Researcher: The target is arabinose-5-phosphate isomerase from Lactobacillaceae: MFPYEKVTELNGLENEVYAYITKHRDAVENMTIRAVADAAHVSTTTILRFVTKMGYAGFSELKFALKQDRLNQEHQQHPEQYDITVPLADFFRKVTTDDFGALLDKAVDWLAAAREIFTFGIGSSGYLAQYGARYIANTGKLTLPILDPFQPLTNGSDVLADSVFLILSVSGETKEVLDMVSQIRRTPAKVIAVTNRANSPLAHLSDLVIAYYMPEIKNGTLNNTTQVPVVYLLELLGHRLELRESAKRQAHTE

The starting minibinder is: MRLSFEERHELLKELFKEYGGISSDLAEINASEVTSEDDRRTVLEYGYDNMPFEAKREYERRA

In silico complex, binder last:
């Protein structure tokens, strides 16, 4: 969680943050940055400096790491009691917020304006990209999965000017995904990432990021993190896109 | 004329809502309580560094 060599670099106020968080780990998972600042008698900026020095992108990423650590310990003690119902309930609550709705509306606006939509992922995310492309195609949008991670895109950057790429990756660190997105970045096309965390190489290369923050479950190189949120998001994008496409058809006939 | 710290803070929050990324920390910071130039820079760099690519382009255009 907090590497020793980085802890030795904290100043006095940052040490107060360290002391508070380590003493109240379970409570901090559900606190705002402001609530922690008040409780530890420091500024919110001091907390930002602390989490950045510890190697986290922000306080929200630290909270995710704390929750992940607790759930991993619970799984080690009771491995037969694998239960993601609570994390999934939290995700479904998050998707009902106005901020998440606005993010999805932006994604749907891009998909609706696109001349063609491409989906891509590796492994189980590859199968979900195929599912998503087929589901979204029901709206009438030209939607195609990229099956080959080595698929060359195009010699001319303007051919993809009106294209949108929907990229699926749990970790956002998959080499074949990053290679594909690096190709896309050399074109005018837009990249929408659906990924478990907003802090990843994929997220930094993407134009729009939809993060779902499920507990990570890895067995060596295998990633068994649930993708139920990905299925839900693909279907939600499709339904919202259909509303846009239905309105276009109606306006055209009037 | 260049945007004030408060205007840049609000712009960063707006762009996080539009493009995603790590946004909740910024919304929970009260801009009026961030008074030193070092603290202001910390907040603005934190926001910028965590934005998706298109959000960074838009911030650079509008800030």

Modeller: All structures and binding outcomes here are computed predictions rather than measurements.

Researcher: The first candidate changes binder Glu28 to Gln and Asn50 to Tyr. Glu28 touches target Thr32 and hydrogen-bonds to Ile33's backbone, while Asn50 bonds to target Ala57's backbone. Is that bad news for binding?

Modeller: Yes, predicted binding suffers greatly. No reliable bound arrangement emerges. Disrupted backbone bonds may be responsible, but neither substitution can be blamed alone.

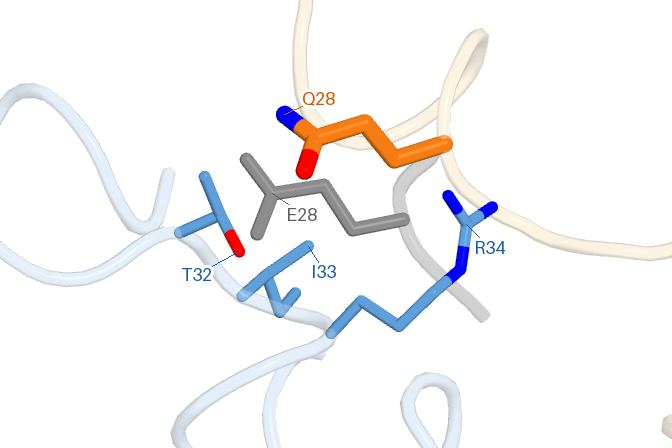
Glu28 to Gln near target Thr32, Ile33 and Arg34, with the old side chain gray, the new orange and target residues blue. The close-ups each come from a single predicted structure, whose polar contacts are dashed; the description keeps to bonds found in a majority of the models.

Researcher: Binder Lys17 forms a salt bridge with target Asp99, and Gly20 grazes target Leu103 and Val209. Lys17 to Leu with Gly20 to Asn would impair recognition. True?

Modeller: True, predicted recognition is severely impaired, and the binder's placement is uncertain. Leucine cannot keep the salt bridge, and the loop may need glycine's flexibility; either could matter.

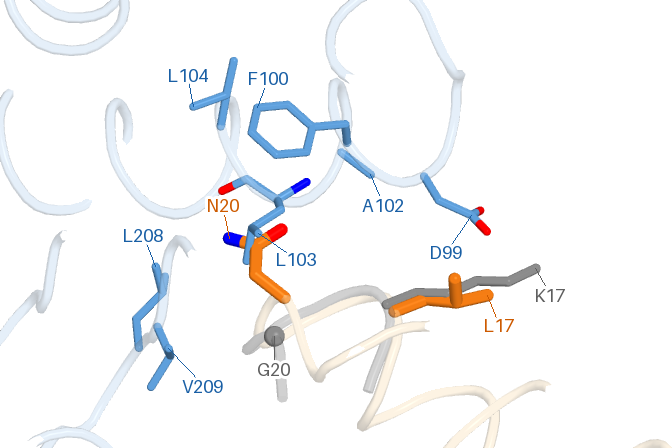
Lys17 to Leu and Gly20 to Asn, overlaid on the earlier pose near target Asp99, Leu103 and Val209.

Researcher: Binder Lys56, in the fourth helix, has no steady target contact. Is the binder worse after Lys56 to Arg?

Modeller: Yes, it is predicted to bind worse than the start. There is no dependable pose, and the contacts don't explain the loss.

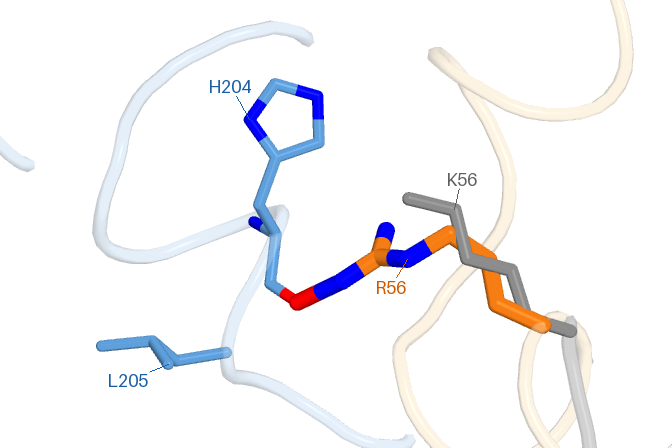
Lys56 to Arg near target His204 and Leu205.

Researcher: Binder Glu54 pairs with target Lys190 but rests against the target's negatively charged Asp207. Is Glu54 to Gln bad news?

Modeller: No, the prediction is neutral, so the start stays. Gln54 still touches Asp207 but loses the salt bridge. Removing an attraction and a repulsion together may roughly cancel out.

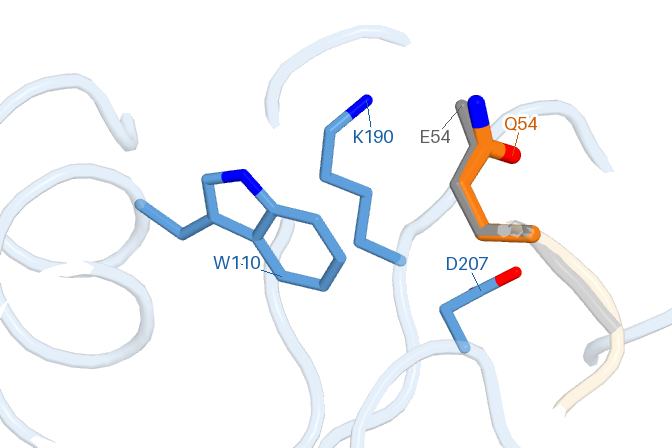
Glu54 to Gln near target Trp110, Lys190 and Asp207.

Researcher: Binder Asp25, in the second helix, hydrogen-bonds to the backbone of target Phe59 and Ser60, and to Ser60's side chain. Asp25 to Trp would impair recognition. True?

Modeller: True, modelled recognition falls sharply, with no convincing placement. A bulky indole probably cannot replace a small carboxylate accepting backbone hydrogen bonds.

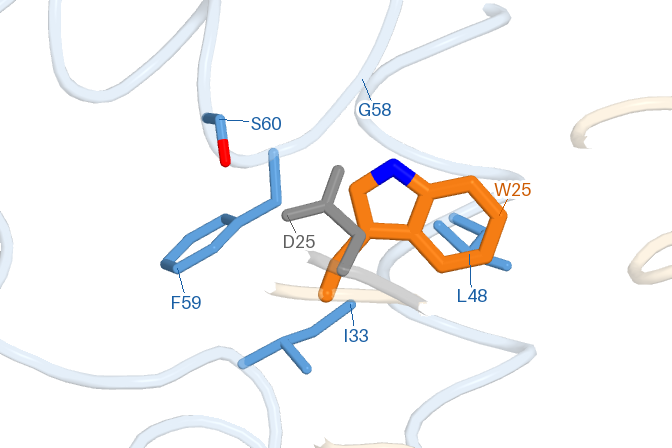
Asp25 to Trp, overlaid on the earlier pose near target Gly58, Phe59 and Ser60.

Researcher: Binder loop residue Ile29 rests on target Leu48. Does Ile29 to Thr make a worse binder?

Modeller: Yes, it is expected to bind worse. Its pose is uncertain, but smaller, polar threonine is plausibly a poorer partner for leucine.

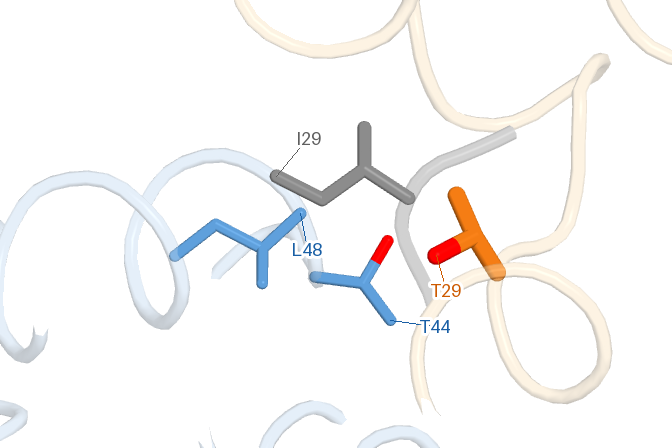
Ile29 to Thr near target Thr44 and Leu48.

Researcher: Binder Glu33, also in a loop, forms a salt bridge with target Arg34. Is Glu33 to Asp bad news?

Modeller: No, predicted binding is about the same, and the start remains the best design so far. The shorter aspartate makes no steady contact, suggesting this bridge contributes little.

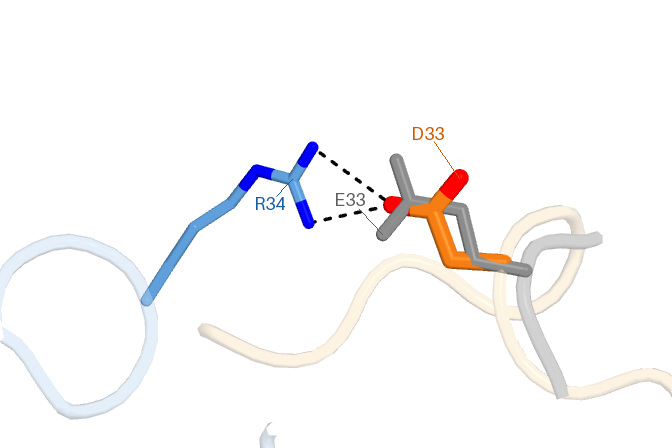
Glu33 to Asp near target Arg34.

Researcher: Back to binder Glu54, between target Lys190 and Asp207. Glu54 to Ser would impair recognition. True?

Modeller: Not true; predicted recognition improves, and Ser54 is carried forward. It hydrogen-bonds to Asp207, while binder Asn50 gains a bond to target Asn199. Glutamine also removed the charge without benefit, so the short hydroxyl side chain's bond may make the difference.

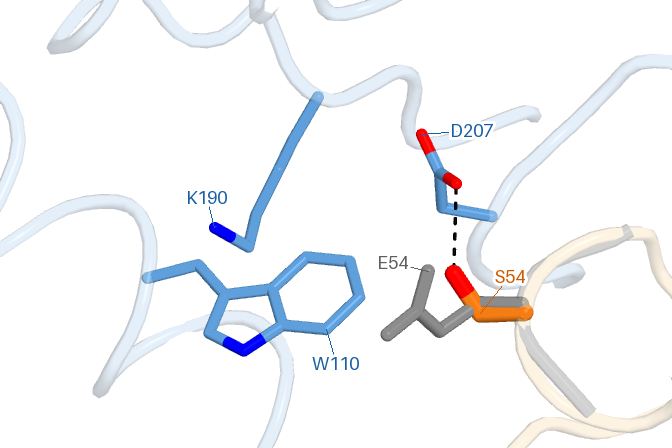
Glu54 to Ser near target Trp110, Lys190 and Asp207.

Researcher: In that design, binder Ile29 only brushes target Ile33, Thr44 and Leu48. Is the binder worse after Ile29 to Val?

Modeller: Yes, computed binding is weaker. Val29 skims target Arg34, Thr44 and Leu48, and binder Glu28 gains contact with target Ile33. Since valine and threonine both lose, isoleucine's extra reach may matter beyond simply being nonpolar.

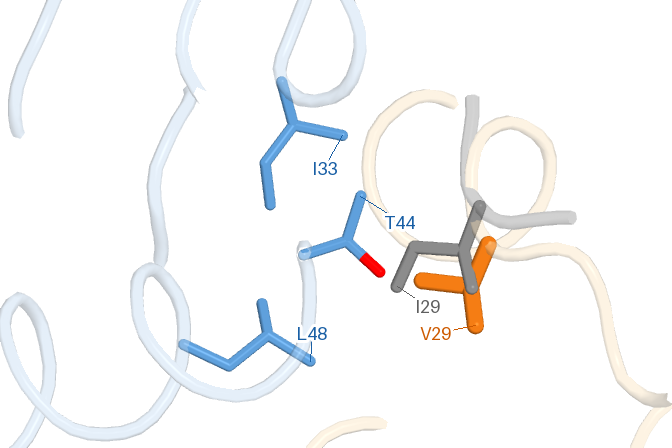
Ile29 to Val near target Ile33, Thr44 and Leu48.

Researcher: Binder loop residue Ile22 lies against target Ala198 and Asn199, while binder Ala27 has no steady contact. Are Ile22 to Asp and Ala27 to Glu bad news together?

Modeller: No, good news: predicted binding rises, and both are kept. Asp22 lightly touches target Ser60, Ala198 and Tyr213, and Glu27 has no steady partner. Binder Tyr19 and Asn50 gain packing against target Leu208 and Asn199 respectively, though binder Glu28 loses its backbone bond. The interface may settle differently, but neither substitution earns separate credit.

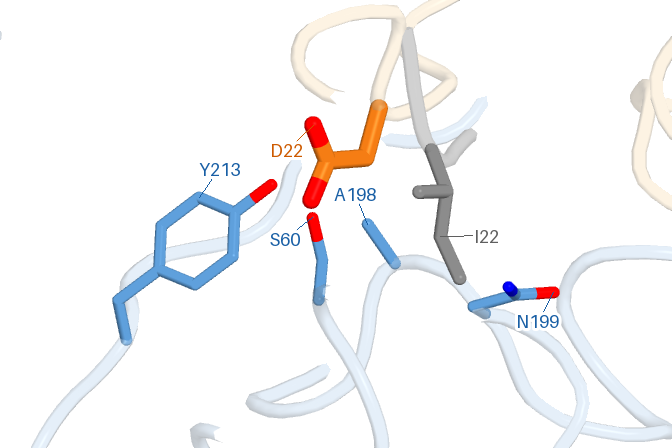
Ile22 to Asp near target Ser60, Ala198, Asn199 and Tyr213.

Researcher: Binder Phe53, in the fourth helix, leans on target Arg185 and makes backbone-to-backbone bonds with His204 and Ser206. Phe53 to Ile would impair recognition. True?

Modeller: Not true; modelled recognition improves, so Ile53 stays. It retains the Arg185 and Ser206 contacts, loses the His204 bond and adds target Leu205. Binder Pro52 now touches target Asp207, and binder Arg57 forms a salt bridge with that aspartate, though it also nears the like-charged Arg185. The smaller, branched side chain may let this helix sit more snugly.

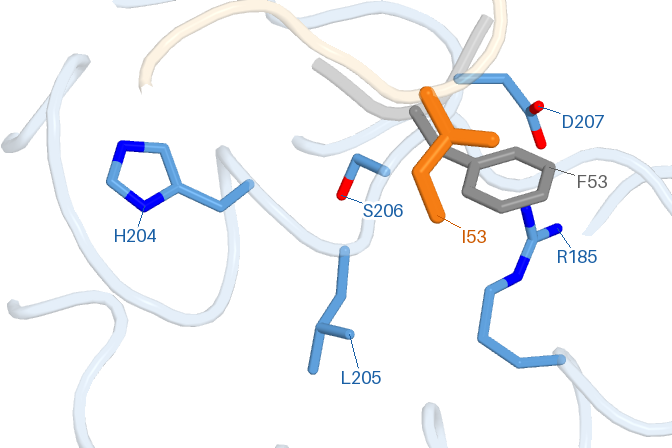
Phe53 to Ile near target Arg185, Leu205, Ser206 and Asp207.

Researcher: Binder Asn50 now bonds to target His204 and Ala57's backbone and touches Asn199; binder Lys56 grazes His204. With Asn50 to Gln and Lys56 to Gln, is this candidate worse than the best design so far?

Modeller: Yes, it is predicted to bind worse. Gln50 touches Ala57 and bonds to Asn199 instead, Gln56 has no steady contact, and binder Arg57 loses its salt bridge. Those losses may outweigh new hydrogen bonds around target Phe59 and Ser60, though the substitutions' effects cannot be separated.

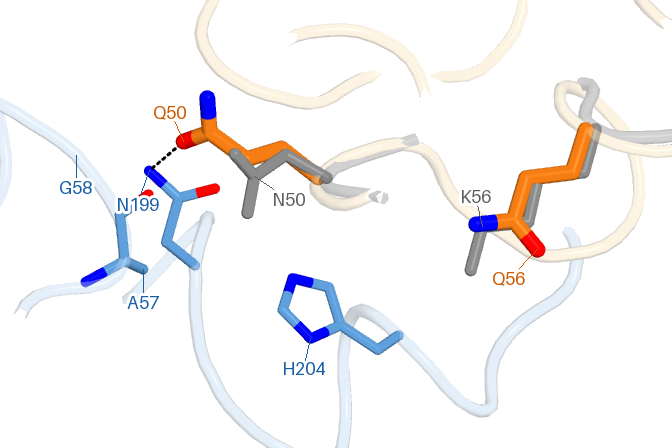
Asn50 to Gln and Lys56 to Gln near target Ala57, Asn199 and His204.

Researcher: Binder Val43, in the third helix, just reaches target Thr45 and Leu48. Is Val43 to Lys bad news?

Modeller: Yes, predicted binding suffers. Lys43 hydrogen-bonds to target Thr44 and Thr45, but binder Ile29 and Thr42 lose their packing against target Leu48, and Thr42 also against target Arg49. Accommodating a long, charged side chain apparently costs more than the new bonds repay.

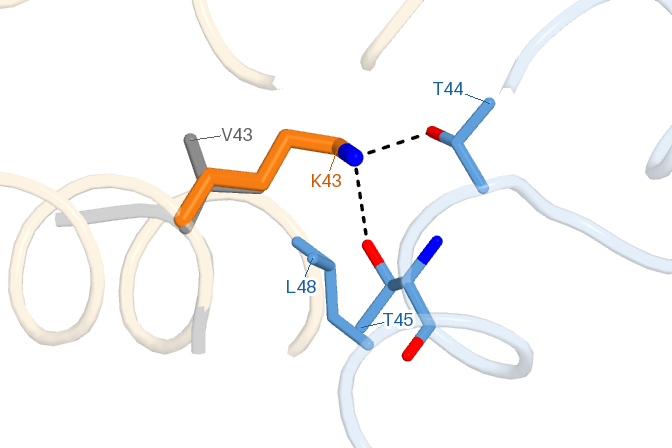
Val43 to Lys near target Thr44, Thr45 and Leu48.

Researcher: Binder Asp25 still bonds to the backbone of target Phe59 and Ser60. Asp25 to Leu would impair recognition. True?

Modeller: True, predicted recognition is far poorer. Leu25 rests against target Leu48 and Gly58 without those bonds. Binder Asp22, Asp39 and Thr42 also lose hydrogen bonds that the best design so far makes to target Ser60, Thr45 and Arg49. As with tryptophan, hydrophobic bulk seems unable to replace this polar anchor.

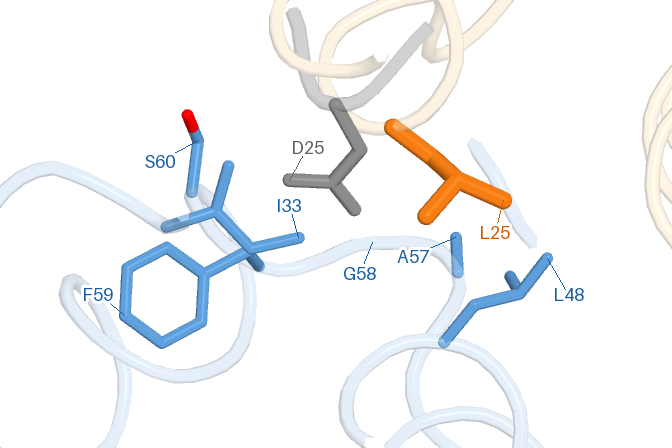
Asp25 to Leu near target Leu48, Gly58, Phe59 and Ser60.

Researcher: Binder Lys17 pairs with target Asp99, and binder Asp38's backbone bonds to target Arg49. Is the binder worse after Lys17 to Ala and Asp38 to Gln?

Modeller: Yes, it is expected to bind worse. Ala17 merely brushes target Leu103, and Gln38 lies against Arg49 without the bond. The lost salt bridge is a plausible cause, but Lys17 is never changed alone.

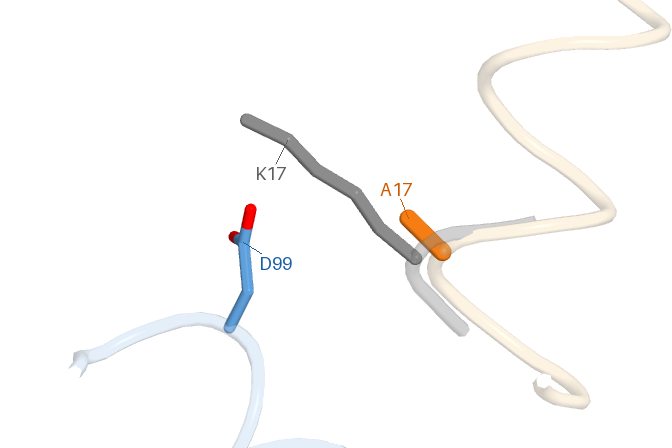
Lys17 to Ala near target Asp99.

Researcher: Which design is best overall?

Modeller: The one carrying Glu54 to Ser, Ile22 to Asp, Ala27 to Glu and Phe53 to Ile. Its interface is confidently modelled, and it is predicted to bind far better than the start: MRLSFEERHELLKELFKEYGGDSSDLEEINASEVTSEDDRRTVLEYGYDNMPISAKREYERRA

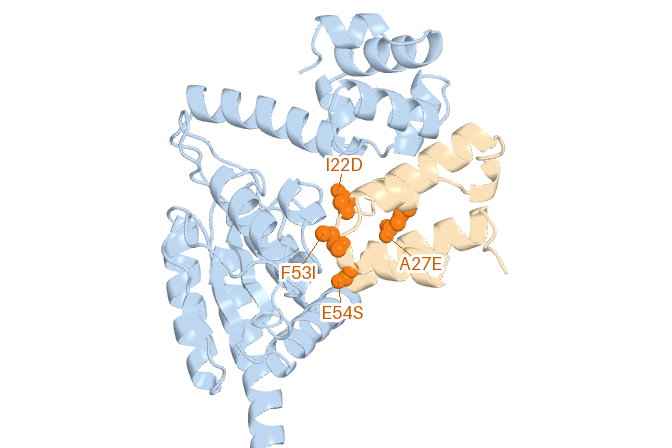
The final complex, with the target pale blue, the binder pale orange and side chains that differ from the start as orange spheres.

Researcher: What does this target want from a binder?

Modeller: The predictions favor binder Asp25 against the backbone of target Phe59 and Ser60, isoleucine at 29 beside target Leu48, a branched hydrophobic residue at 53 beside target Leu205, and a small hydroxyl at 54 for target Asp207.

With less certainty, because they were changed in pairs, they favor binder Asp22 with Glu27, Lys17 opposite target Asp99, and Asn50 at target Ala57. Binder Tyr19 and Tyr46 supply aromatic packing against target Trp110 and Leu48 respectively, though neither is varied.

The predictions argue against hydrophobic bulk at binder position 25, smaller residues at 29, lysine at 43 and arginine at 56. Extra hydrogen bonds appear to be a poor trade when they displace the packing around target Leu48.